Side-chain substitutions in a minibinder against a DUF2203 protein

The target is a DUF2203 domain-containing protein from Actinomycetes.

Target sequence: MERIFTLDEARALLPAVMREAAELIAARADLAEIDFERRTGGRSELGGLPELKGLQARIEEILSGWSEQGIEVKGIAPVLVDFPSLLDGVSVRLCWIEGERELGWYHRTELGFAGRRPL

Starting binder sequence: GVLRFLLKLNREMIKDLLTPEQFEEFMRIVEEAPTDEEIYEKAKDLFERIGNPMALRVLETAAQ

All structures and effects described here come from computation, and none from experiment.

1. Val58Leu, in binder helix 4, is predicted to bind more weakly than the starting design, which remains the running best. Valine only grazes target Ala77, and the longer leucine brushes Pro78 as well without settling against either. Binder Asn10 gains contact with target Gly75, but these small shifts do not explain the loss.

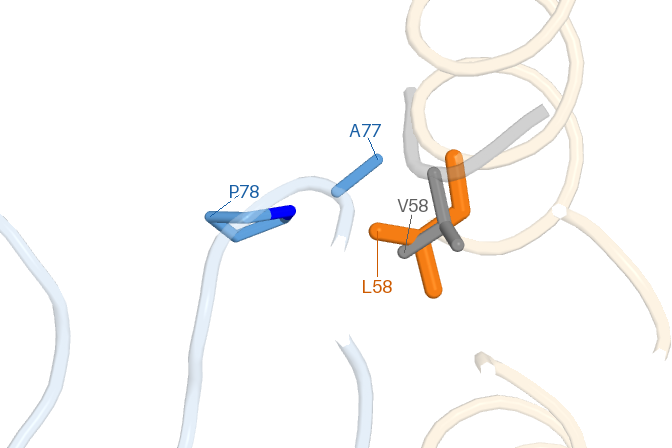
Val58Leu beside target Ala77 and Pro78, with the old side chain in gray, the new one in orange and target residues in blue. Here and below, any dashes link polar atoms that lie close in one sampled model; some don't hold up in repeat predictions, and the text doesn't count them.

2. Val2Lys, at the start of binder helix 1, is expected to hurt. Valine rests against target Asp35 and Leu52. Lysine could in principle pair with the aspartate, but the mutant cannot be placed reliably on the target. A compact nonpolar group may suit this spot better.

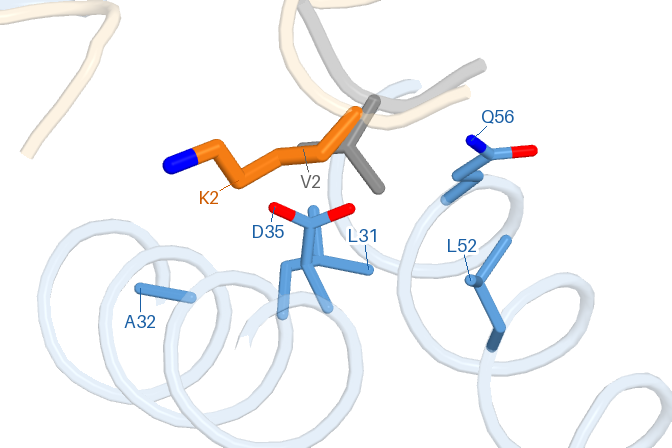
Val2Lys with target Leu31, Asp35 and Leu52.

3. The Val2Met mutant is predicted to bind much more weakly, and its position on the target is uncertain. Methionine is nonpolar, so hydrophobicity alone seems insufficient beside target Asp35 and Leu52. Like lysine, it is long and flexible, which suggests that valine's short, branched shape matters.

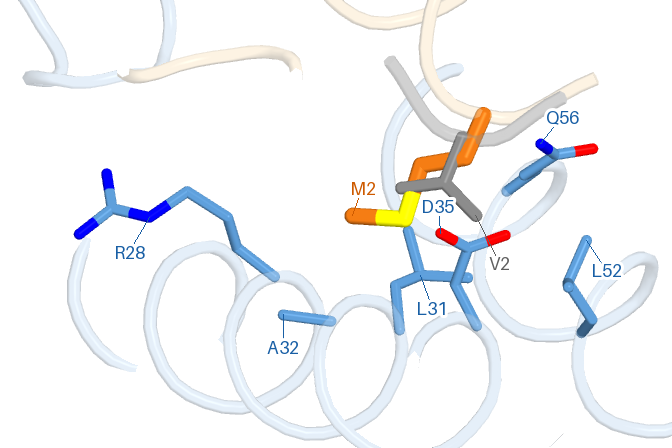
Val2Met among target Leu31, Ala32, Asp35 and Leu52.

4. Asn10Val, in helix 1, is expected to hurt badly. Asparagine hydrogen-bonds to the backbone of the target loop at Ile76 and Ala77 and lies against Ala77. No dependable complex emerges for the mutant, plausibly because a valine side chain cannot supply those bonds.

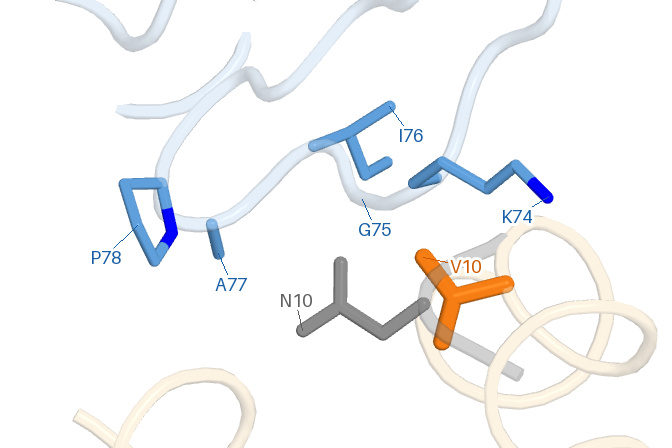
Asn10Val beside the target segment from Lys74 to Pro78.

5. Met13Tyr, further along helix 1, leaves predicted binding about the same and is not kept. Tyrosine preserves the main-chain hydrogen bond to target Lys74 and the packing against Lys74, Pro78, Leu80 and Phe113. It gives up target Gly75, which binder Asn10 now touches, while binder Asp16 gains target Gly112. This largely nonpolar patch appears to have room for a ring.

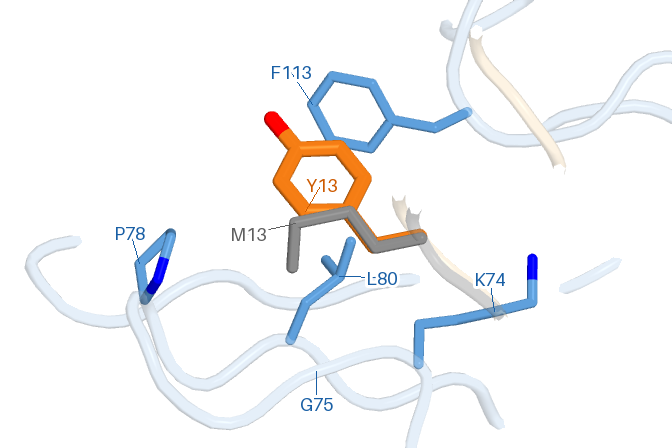
Met13Tyr with target Lys74, Pro78, Leu80 and Phe113.

6. Together, Val2Leu, Leu9Phe and Leu17Arg give a mutant predicted to bind far more weakly. All lie in helix 1, where Val2 meets target Asp35 and Leu52, Leu9 meets target Leu63 and Ile76, and Leu17 meets target Phe113. Added bulk or the new charge could disturb this packing, but the mutant has no trustworthy bound structure, and no single substitution can be blamed.

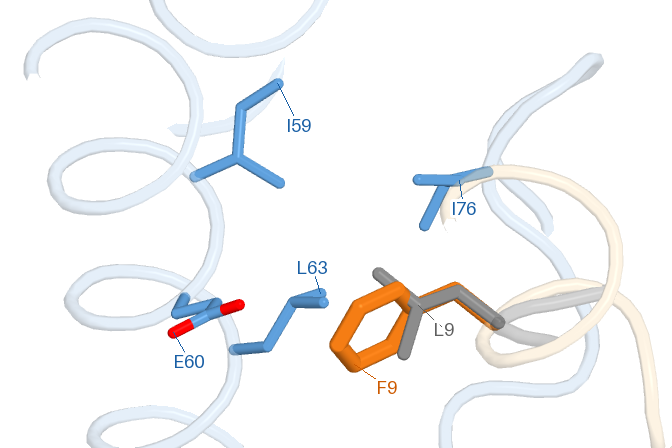
Leu9Phe with target Ile59, Glu60, Leu63 and Ile76.

7. The combination of Phe5His, Leu6Phe and Leu17Phe is expected to hurt greatly. In the running best, binder Phe5 nestles among target Leu31, Gln56, Ile59 and Glu60, while binder Leu6 and Leu17 touch target Ile76 and Phe113, respectively. Histidine is smaller and more polar than the ring it replaces, and the phenylalanines need more room than leucines. Any of these might spoil the fit, though the new contacts cannot be established.

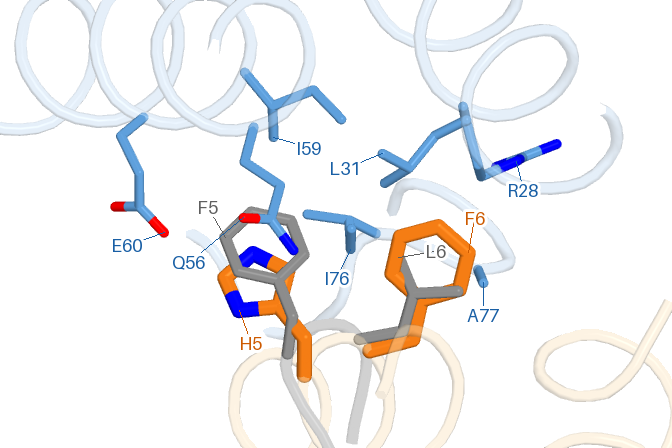
Phe5His and Leu6Phe with target Leu31, Gln56, Ile59, Glu60 and Ile76.

8. With Phe5Leu, Leu6Gln and Thr61Val, the binder is predicted to bind much more weakly. Helix 1 loses an aromatic ring and acquires a polar amide where leucine met target Ile76, while helix 4 loses a hydroxyl near target Ala77. Poorer nonpolar packing is a reasonable guess, but the bound arrangement is unresolved and the effects cannot be separated.

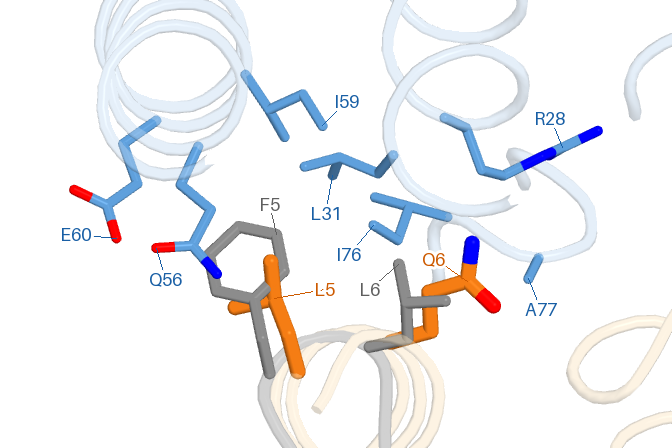
Phe5Leu and Leu6Gln with target Leu31, Ile59, Ile76 and Ala77.

9. Asn10Phe is expected to hurt severely. Like valine, phenylalanine has no side-chain group to hydrogen-bond with the backbone of target Ile76 and Ala77, and again no convincing complex forms. Similar losses with small and large nonpolar residues point to the amide as the important feature.

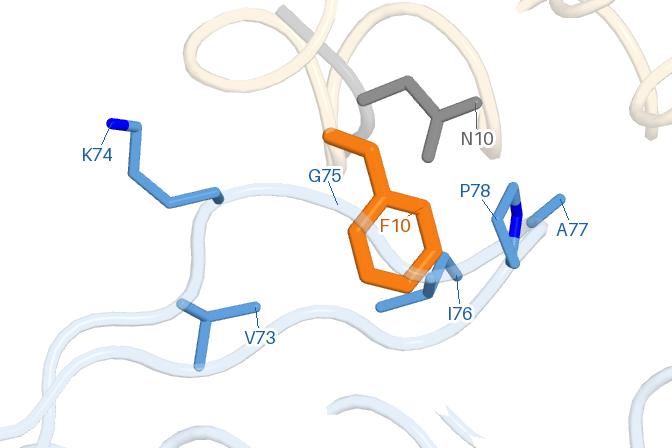
Asn10Phe, laid onto the earlier design's pose, beside target Val73 to Pro78.

10. Leu17Met makes little difference to predicted binding, so the starting design is still the running best. Leucine lies against target Phe113, whereas methionine finds no lasting partner, and binder Thr61 loses its packing against target Ala77. The leucine's contact therefore seems to contribute little.

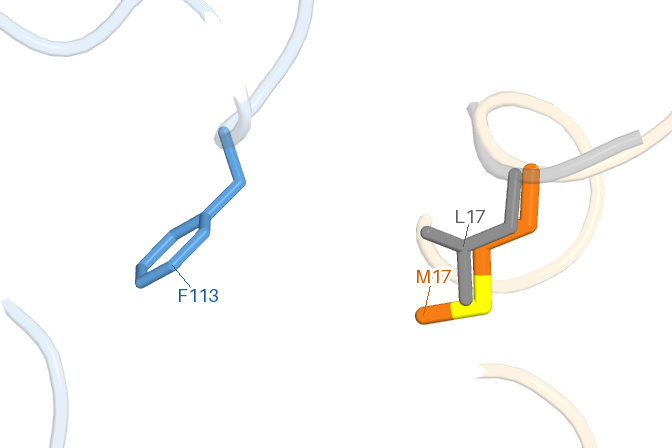
Leu17Met with target Phe113.

11. Leu9His is predicted to bind far more tightly, and this mutant becomes the running best. Histidine retains leucine's contacts with target Leu63 and Ile76, and also leans against Glu60 and hydrogen-bonds to it. The gain probably arises because the site is mixed in character, and the imidazole can both cover nonpolar surface and engage the neighboring carboxylate.

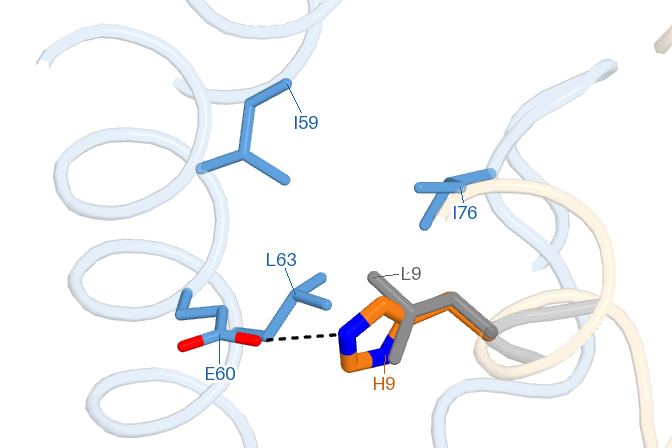
Leu9His with target Ile59, Glu60, Leu63 and Ile76.

12. Adding Leu6Phe, Arg11Lys and Arg28Lys to the His9 binder is expected to hurt greatly. Leu6 sits against target Arg28 and Ile76, and phenylalanine keeps the former but trades Ile76 for Leu31. Binder position 11 only skims target Lys74 with either side chain, and the binder's own position 28, in helix 2, has no persistent target contact before or after. Suspicion falls on Leu6Phe, although this mutant does not isolate it.

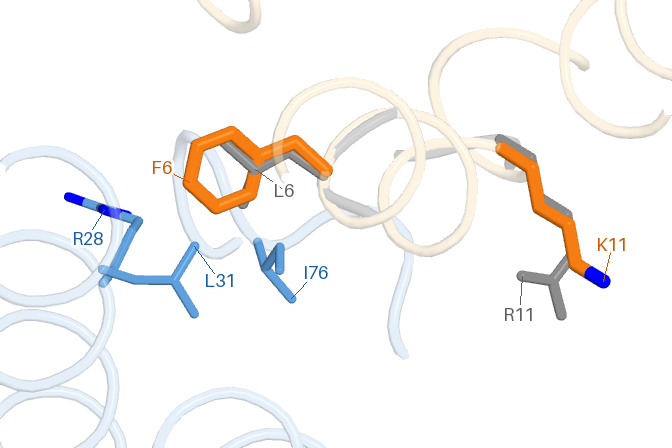
Leu6Phe and Arg11Lys with target Arg28, Leu31 and Ile76.

13. The Asp16Ser mutant is predicted to bind more weakly. From helix 1, aspartate forms a salt bridge with target Lys74 and touches Gly112. The shorter, uncharged serine holds on to neither, suggesting that an acidic partner for the lysine is worth keeping.

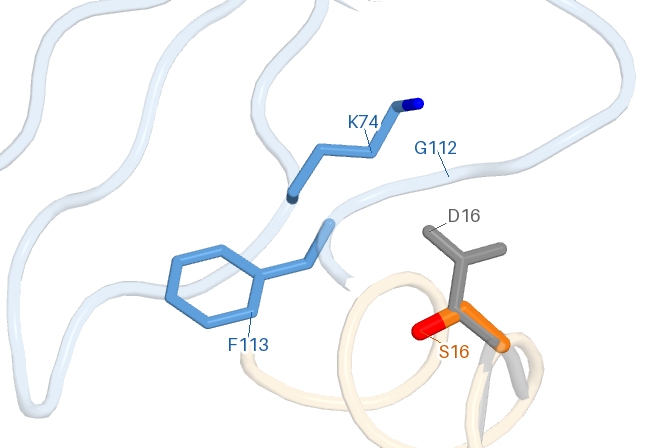
Asp16Ser with target Lys74, Gly112 and Phe113.

14. Leu6Phe on its own is expected to hurt badly, so it suffices for a large loss without the lysines of mutant 12. The ring again meets target Arg28 and Leu31 but leaves Ile76, and binder Met13 loses contact with target Gly75. Leucine's branched tip apparently fits against the target loop in a way that the larger, flat ring cannot.

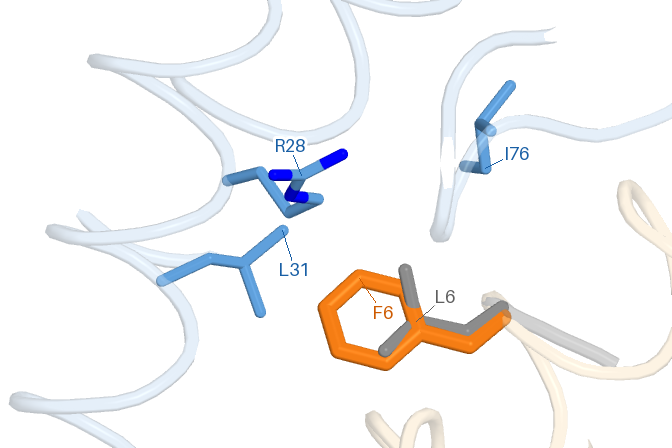
Leu6Phe with target Arg28, Leu31 and Ile76.

15. His9Phe is predicted to bind more weakly than the running best, and histidine stays. Phenylalanine touches the same target residues, Glu60, Leu63 and Ile76, but cannot hydrogen-bond to Glu60. This supports the inference that histidine's polar nitrogen matters beyond the packing of its ring.

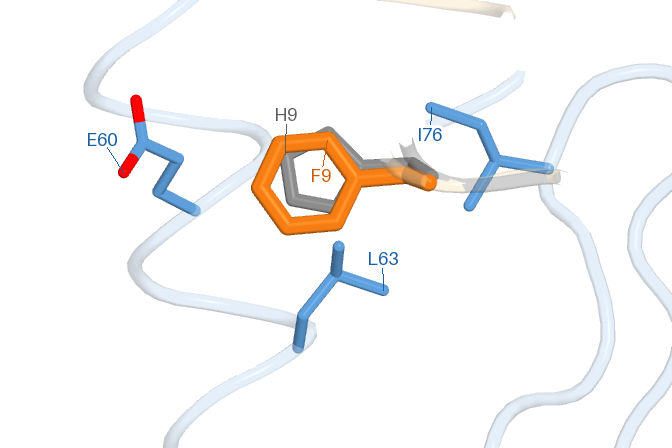
His9Phe with target Glu60, Leu63 and Ile76.

16. Thr61Tyr, in helix 4, is expected to help, and it joins His9 in the running best. Threonine makes only glancing contact with target Ala77 and Pro78. Tyrosine lies against both and hydrogen-bonds to target Arg28 and Glu98, while binder Leu6 gains contact with target Ala77. Reach is the likely advantage, as the ring spans the loop and carries a hydroxyl to the charged residues beyond.

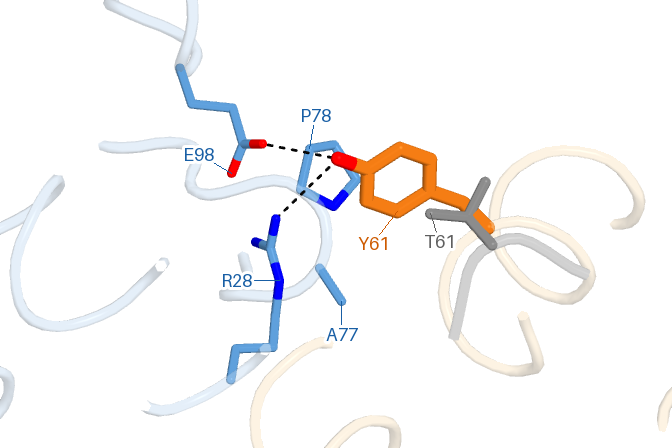
Thr61Tyr with target Arg28, Ala77, Pro78 and Glu98.

17. Met13Phe, Asp16Glu and Tyr61Lys together yield a mutant predicted to bind more tightly, which becomes the running best. Phe13 keeps the main-chain bond to target Lys74 and the packing against Lys74, Pro78 and Leu80, exchanging Gly75 for Phe113. Glu16 retains the salt bridge to target Lys74 and the Gly112 contact, and it now also lies along Lys74 and hydrogen-bonds to the Phe113 backbone. Lys61 still covers target Ala77 and Pro78, replacing tyrosine's hydrogen bonds with a salt bridge to Glu98. There are possible costs: Glu16 approaches the like charge of target Asp82, Lys61 approaches that of target Arg28, and binder Phe5 and Leu6 lose touch with target Ile76 and Ala77, respectively. The net gain cannot be assigned to any one substitution.

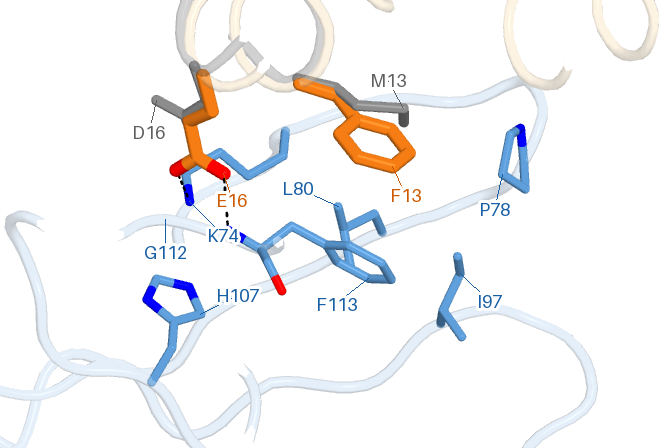
Met13Phe and Asp16Glu with target Lys74, Pro78, Leu80, Gly112 and Phe113.

The best design overall is mutant 17. It differs from the start by Leu9His, Met13Phe, Asp16Glu and Thr61Lys, and is predicted to bind far more tightly.

Final binder sequence: GVLRFLLKHNREFIKELLTPEQFEEFMRIVEEAPTDEEIYEKAKDLFERIGNPMALRVLEKAAQ

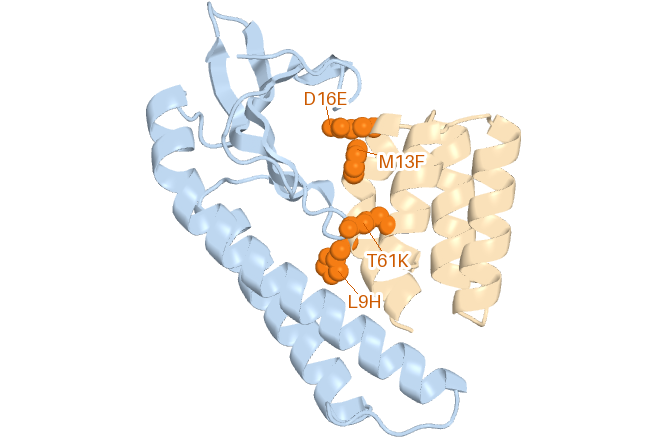
The whole final complex, with the target in pale blue, the binder in pale orange and the side chains that differ from the start as orange spheres.

For this target, the predictions favor an interface carried by binder helix 1, beginning with closely fitted nonpolar side chains: a compact Val2 against target Leu52, Phe5 against target Leu31 and Ile59, and Leu6 against target Ile76. The case for Phe5 is less direct, since it is never changed alone. Further along, they favor well-placed polar groups: His9 to bond with target Glu60 while still packing, Asn10 to engage the target loop's backbone, and an acidic residue at position 16 to pair with target Lys74. Binder position 13 accepts methionine or an aromatic ring. In helix 4, position 61 is best served by a long side chain with a polar tip that crosses target Ala77 and Pro78 to reach Glu98.

The predictions disfavor long, flexible residues at binder position 2, phenylalanine at 6 or in place of His9, nonpolar replacements for Asn10, serine at 16 and leucine at 58. What they reward most clearly is a side chain that keeps the existing packing and adds a polar bond to the target.